# A minibinder for the bacterial UPF0213 protein EH105704_02_02120

Target sequence: MNCWFLYLIRTADNRLYTGITTDTQRRLLQHQAGKGARALRGKGELTMVFTEKIGERSLALRIEYRIKQLPKQEKERLVAGEVALTDLFADLPAPAIRND

Starting binder sequence: RLNIRRHLREAFNELAPHVPDGSSEYENAHDNFMAPNFAAEDGNMATIYRDYLAGAKGALKYVKRKVKGKKRKRLIRKFKRAIRELKRLLREQ

Predicted starting complex, target first:
């Protein structure tokens, strides 16, 4: 079973894209090469600015849906470490080690 | 009178259990459906529908090639219906 990650990518024009994947490095490379999401094509250099291990696909899908609906300001707080995913979603397990 | 977003959400939810983890073809289709955050922020419905169309076409391709059993035909119908409606919506833009 693969583990799913939530990620945010910042575009060159300073927008935040939310996605989930089983391999954040592979997915960034796919997006950068124009082989991923249509919305990220032609957006210049892409930077993965947030990743978090979630676990099961179904949980990752629910989190992705909720994060995509947040205002950019709230997504920026997540990127900056001012809020954690567990602050936004009570059904996430607490991380075993906070900085790992 | 199809609610295109709800229809696509239901179709992708029905597809998800039939997809092995890590399928790039599925991830691309899913992301194109889920990508409209930028277009929604901009109020750009044509871009939203083009992204949805790319997602629906990718999902249809995946279903035709990889999904087996009773659900295959149902999923093909759902994604084909979505594609027809999205093309109609784009013509109205």
């Amino acid at each position: 079973m693969n583990c799913w990650f939530l990620y945010l990518i910042r575009t060159a024009d300073n927008r935040l894209y939310t996605g989930i994947t089983t391999d954040t490095q592979r997915r960034l490379l796919q997006h950068q090469a124009g082989k991923g999401a249509r919305a990220l094509r032609g957006k210049g250099e892409l930077t993965m600015v947030f990743t978090e291990k979630i676990g099961e696909r179904s949980l990752a899908l629910r989190i992705e849906y909720r994060i995509k609906q947040l205002p950019k300001q709230e997504k920026e707080r997540l990127v900056a470490g001012e809020v954690a995913l567990t602050d936004l979603f009570a059904d996430l397990p607490a991380p075993a080690i906070r900085n790992d | 009178r199809l609610n295109i977003r709800r229809h696509l959400r239901e179709a992708f939810n029905e597809l998800a259990p039939h997809v092995p983890d890590g399928s790039s073809e599925y991830e691309n289709a899913h992301d194109n459906f889920m990508a409209p955050n930028f277009a929604a922020e901009d109020g750009n419905m044509a871009t939203i529908y083009r992204d949805y169309l790319a997602g629906a076409k990718g999902a249809l391709k995946y279903v035709k090639r990889k999904v087996k059993g009773k659900k295959r035909k149902r999923l093909i119908r759902k994604f084909k219906r979505a594609i027809r409606e999205l093309k109609r919506l784009l013509r109205e833009q």

All structures and effects on binding were computed rather than measured, and may be mistaken.

## The second helix and its flanking loops

The first variant put alanine in place of binder Val19, whose backbone hydrogen-bonded to target Arg57, and serine in place of Asp31, which paired with target Arg27 near the like-charged Glu64. Predicted binding was about the same, so the starting design remained the incumbent, the best so far. Ala19 kept the backbone bond, and Ser31 hydrogen-bonded to target Tyr17 and Arg27, perhaps offsetting the lost salt bridge.

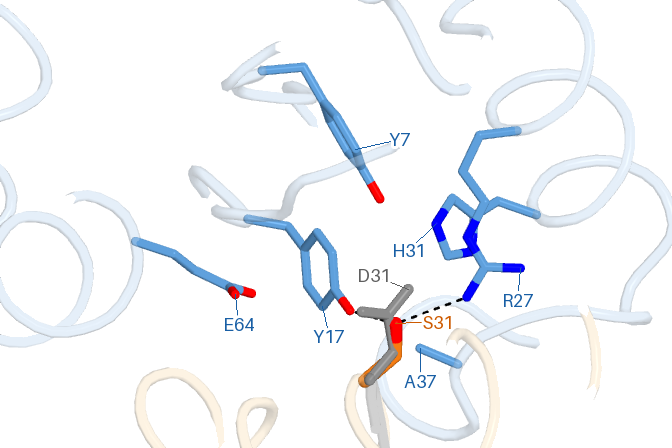
Serine (orange) in place of Asp31 (gray), with target Tyr17, Arg27 and Glu64 in blue. Each close-up shows one of several predicted models, with close polar atoms joined by dashes; the text follows the consensus of the predictions, so the two can differ.

Leucine was tried in place of binder Asn32, which lay against target Arg38 and hydrogen-bonded to its backbone. Computed binding went down. No reliable pose emerged, but leucine's inability to make that bond is a plausible cause.

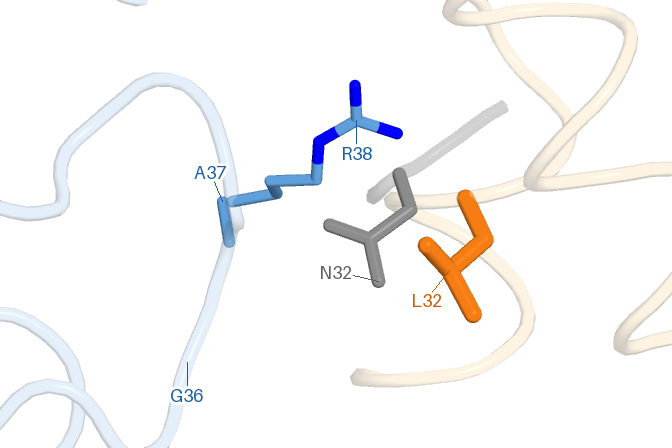
Leucine in place of Asn32, beside target Gly36, Ala37 and Arg38.

Proline in place of binder Arg9, which grazed target Tyr65, came with isoleucine in place of Asn37, which hydrogen-bonded to the backbone of target Lys68. This variant was expected to be a weaker binder, and its placement was uncertain. Proline may have disturbed the first helix, or isoleucine may have suited the polar site poorly.

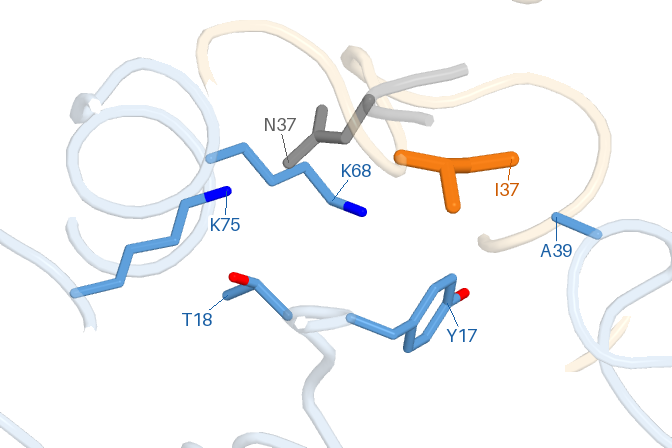
Isoleucine in place of Asn37, near target Thr18, Lys68 and Lys75.

Next came asparagine in place of binder His30, a hydrogen-bond partner of target Glu64, and tyrosine in place of Asp51, which formed a salt bridge with target Arg38. Predicted binding was weaker, with no dependable pose. Losing either polar pairing could have been responsible.

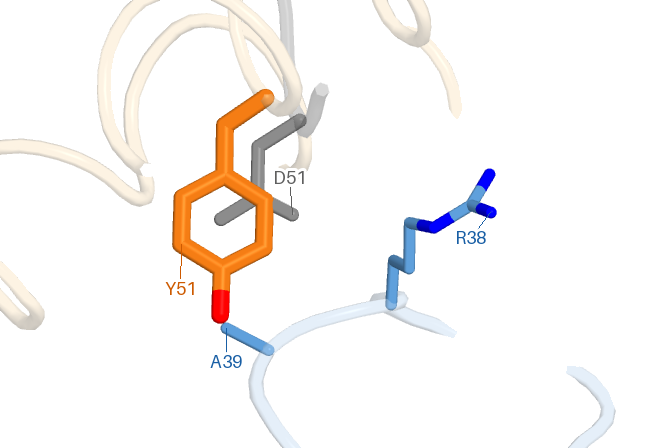
Tyrosine in place of Asp51, beside target Arg38 and Ala39.

Another variant had lysine in place of binder Asp21 and leucine in place of Asn28. Asp21 had touched target Asn2 and Trp4 and paired with Arg57, while Asn28 had hydrogen-bonded to target Arg27 and the Lys35 backbone. Computed binding went down sharply, and the complex could not be modelled confidently. Repulsion from Arg57 and lost hydrogen bonds may both have contributed.

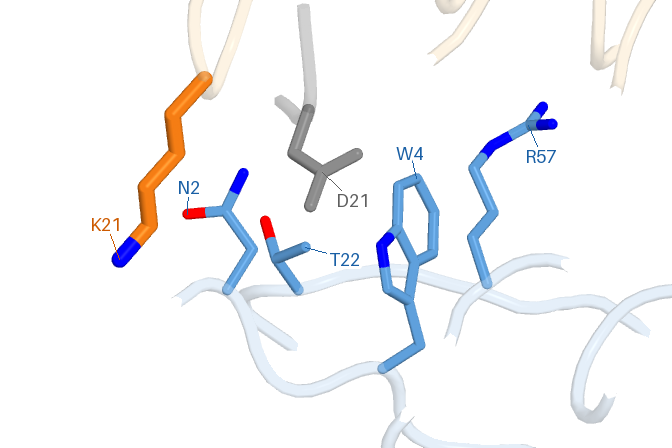
Lysine in place of Asp21, near target Asn2, Trp4 and Arg57.

Aspartate went in place of both binder Asn32 and Asn37, which had bonded to the backbones of target Arg38 and Lys68, respectively. The variant was predicted to bind more tightly and became the incumbent. Asp32 kept its predecessor's contacts, whereas Asp37 formed salt bridges with target Lys68 and Lys75 and hydrogen bonds with Thr18. Matching the lysines' positive charge probably helped, although the substitutions were not separated.

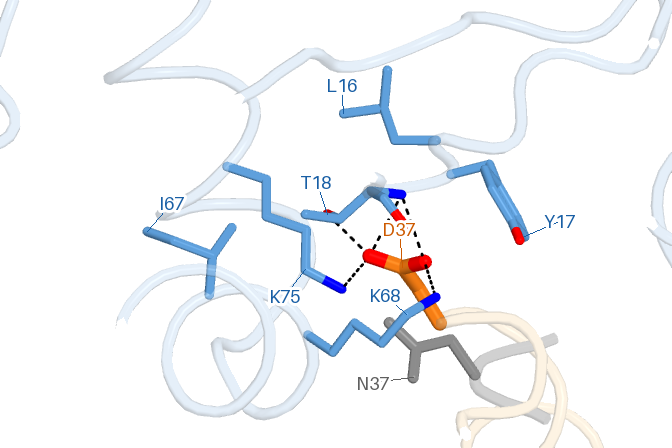
Aspartate in place of Asn37, among target Thr18, Lys68 and Lys75.

Lysine in place of binder Arg6, which had no lasting target contact, accompanied aspartate in place of Pro36, which rested on target Tyr17 and Ala39. Computed binding hardly moved, and neither was kept. Lys6 also lacked a lasting contact, and Asp36 only brushed target Gln69. The proline's packing may have been dispensable, or offset by hydrogen bonds gained at target Tyr65 and Arg57.

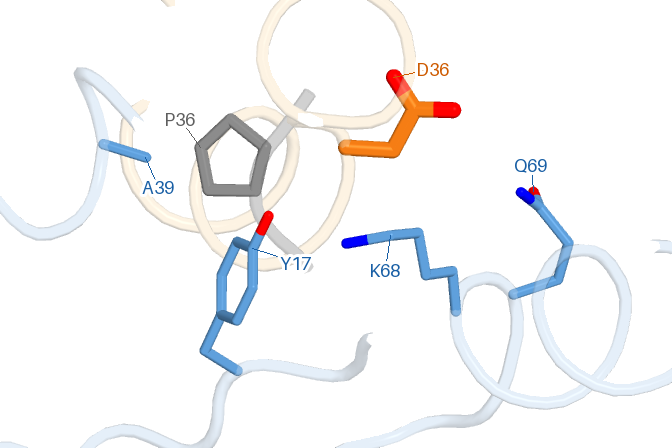
Aspartate in place of Pro36, near target Tyr17, Ala39 and Gln69.

Glycine was then put in place of binder Asp37, the partner of target Thr18, Lys68 and Lys75. This variant was predicted to bind more weakly than the incumbent. Gly37 made only a backbone hydrogen bond to Lys75, suggesting that the carboxylate had anchored the loop, though glycine's flexibility may also have mattered.

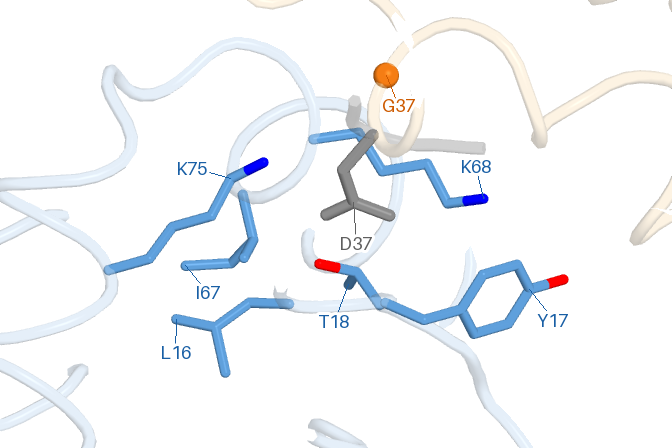
Glycine in place of Asp37, with target Thr18, Lys68 and Lys75.

## The third and fourth helices

Leucine in place of binder Glu41, which formed a salt bridge with target Arg15, was combined with arginine in place of Tyr52, which had no persistent target contact. Predicted binding was stronger, and both substitutions passed into the incumbent. Neither new residue touched the target consistently, although binder Phe38 regained contact with target Leu16. The contacts left the gain largely unexplained.

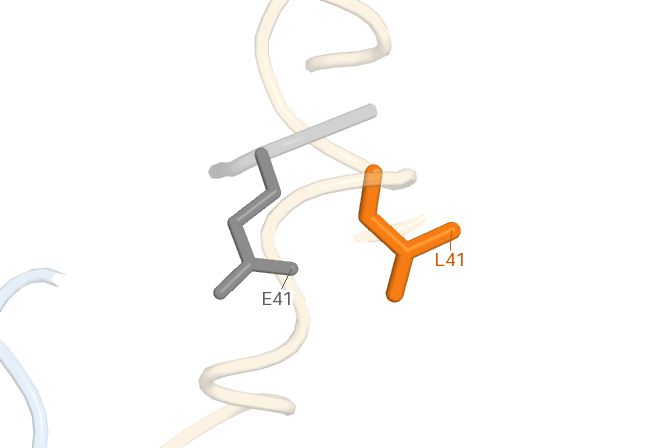
Leucine in place of Glu41, with the earlier binder overlaid on the new pose and no target residue near enough to draw.

## Around target Arg27 and Arg38

A single substitution put glycine in place of binder Asn28, which hydrogen-bonded to target Arg27 and the Lys35 backbone and lay against Gly36. The result was expected to be a far weaker binder. Gly28 scarcely reached Arg27, and binder His30 lost its bond to target Glu64. The amide's hydrogen bonds were probably important, and glycine may also have loosened the helix.

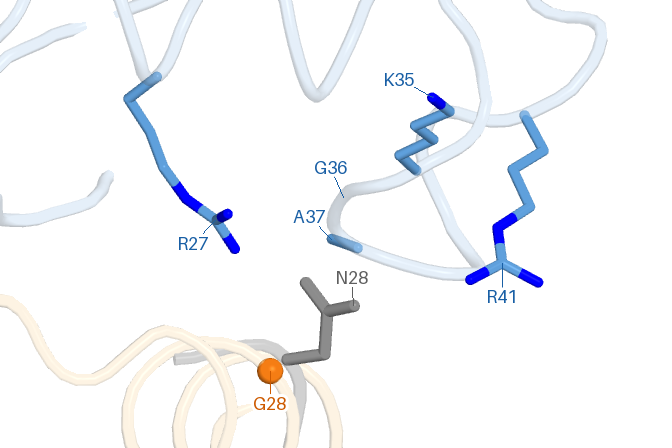
Glycine in place of Asn28, beside target Arg27, Lys35 and Gly36.

Arginine in place of binder Glu27 reversed a charge that had paired with target Arg26 and Arg27. Predicted binding was essentially unchanged, and the incumbent stayed. The new arginine lay against target Trp4 and Ile20, bonded to the Ile20 backbone and formed a salt bridge with Glu64, apparently trading one set of partners for another.

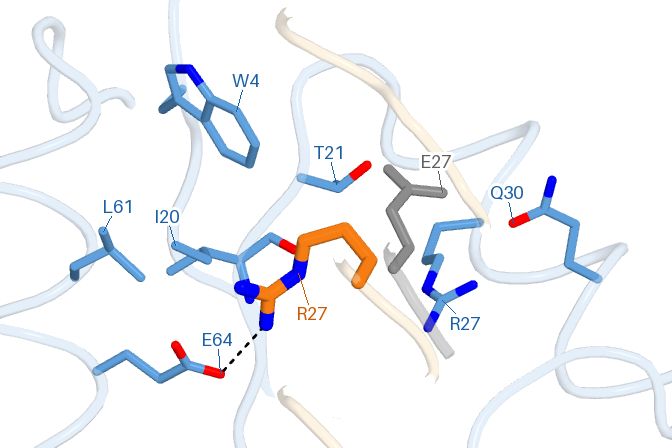
Arginine in place of Glu27, near target Trp4, Ile20 and Glu64.

Serine in place of binder Asp31 returned, now with glutamate in place of Asp51. The aspartates had formed salt bridges with target Arg27 and Arg38, respectively. Computed binding went down. Ser31 again bonded to target Tyr17 and Arg27, but Glu51 only skimmed Arg38 and Ala39, and binder Glu27 lost its bridge to target Arg27. Serine's earlier tolerance cast suspicion on the longer glutamate, though neither was tested alone.

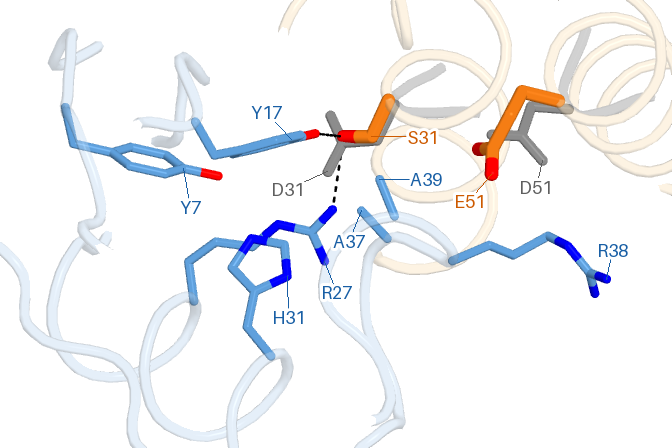
Serine in place of Asp31 and glutamate in place of Asp51, with target Tyr17, Arg27 and Arg38.

Histidine was introduced in place of binder Ala39, a third-helix residue without stable target contact. Computed binding went up, making this variant the incumbent. His39 only grazed the target's own Ala39, while binder Asp37 gained packing against target Thr18. The neighboring loop may have settled better, but the contacts offered no firm explanation.

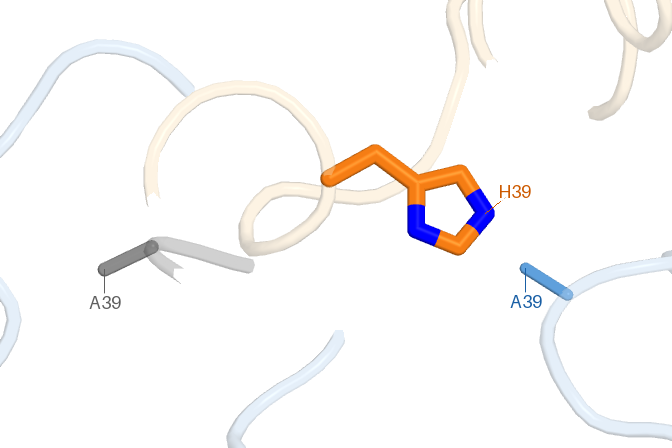
Histidine in place of binder Ala39, near target Ala39, with the earlier binder overlaid on the new pose.

Leucine followed in place of binder Glu27, which now hydrogen-bonded to target Thr21, paired with Arg26 and leaned on Arg27. The variant was predicted to bind more weakly. Leu27 touched target Trp4 and Arg27 but hydrogen-bonded only through its backbone. Since arginine had been tolerated, this position seemed to favor a side chain able to form a salt bridge, whichever its charge.

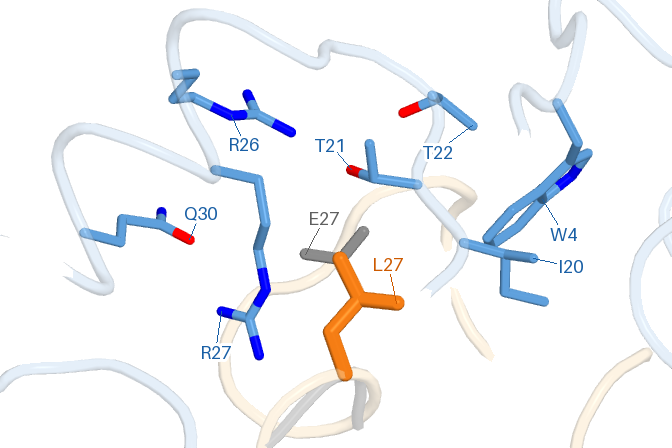
Leucine in place of Glu27, among target Trp4, Thr21, Arg26 and Arg27.

## Toward target Arg15 and Arg57

Glutamate in place of binder Asp32, which bonded to the target Arg38 backbone, was paired with methionine in place of Phe38, which rested against target Arg15 and Tyr17. Predicted binding was much weaker, and no trustworthy pose was found. The longer acid may have fitted poorly, or the flat aromatic ring may have been missed.

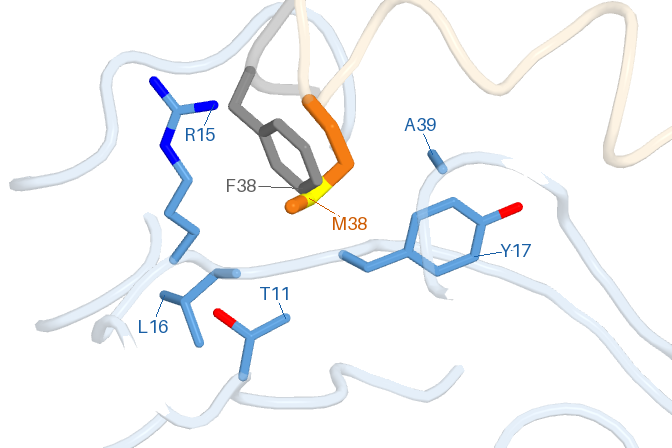
Methionine in place of Phe38, beside target Arg15, Leu16 and Tyr17.

Threonine went in place of binder Ala16, which touched target Arg57 and bonded to it through the binder backbone, and alanine in place of Ser24, which brushed target Gln30. The variant was expected to be a much weaker binder. Thr16 still touched Arg57 but without the hydrogen bond, Ala24 still brushed Gln30, and binder Asp42 lost its salt bridge to target Arg15. Branched threonine may have distorted the first helix, but these changes did not clearly explain so large a drop.

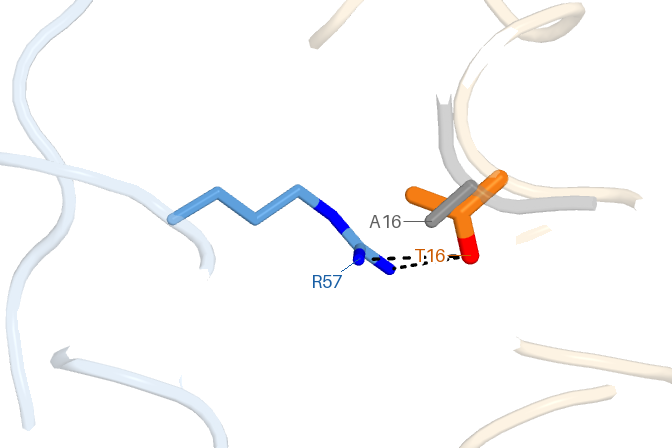
Threonine in place of Ala16, beside target Arg57.

## The whole interface

The best design carried aspartate in place of Asn32 and Asn37, histidine in place of Ala39, leucine in place of Glu41 and arginine in place of Tyr52. It was predicted to bind far more tightly than the starting design, with a confidently modelled interface.

Final binder sequence: RLNIRRHLREAFNELAPHVPDGSSEYENAHDDFMAPDFHALDGNMATIYRDRLAGAKGALKYVKRKVKGKKRKRLIRKFKRAIRELKRLLREQ

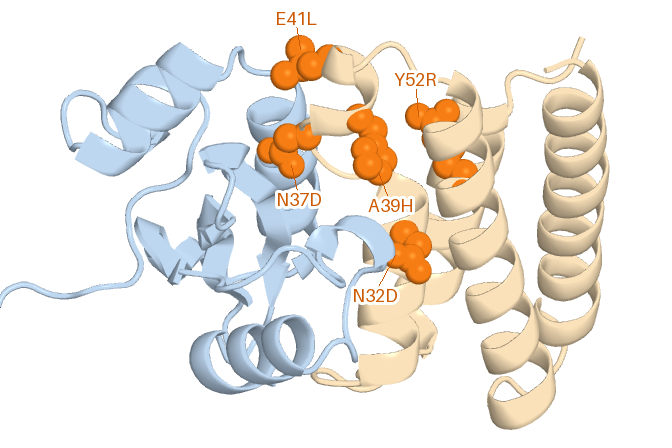
The final complex, with the target pale blue, the binder pale orange and the substituted side chains as orange spheres.

The predictions favored a binder that met this target's basic residues and exposed backbone with short polar side chains. The clearest cases were aspartate at binder position 37, facing target Thr18, Lys68 and Lys75, and asparagine at 28, linking target Arg27 and Lys35. Position 27 accepted glutamate or arginine. Paired substitutions gave less certain support for binder Asp21 and a small residue at 16 near target Arg57, aspartates at 32 and 51 near target Arg38, and an aromatic ring at 38 against target Arg15 and Tyr17. Binder His39, and Leu41 together with Arg52, were favored despite little direct contact.

The predictions argued against glycine at binder positions 28 and 37, against leucine at the polar sites 27 and 32 and, more tentatively, against lengthening the aspartates at 32 and 51 to glutamate.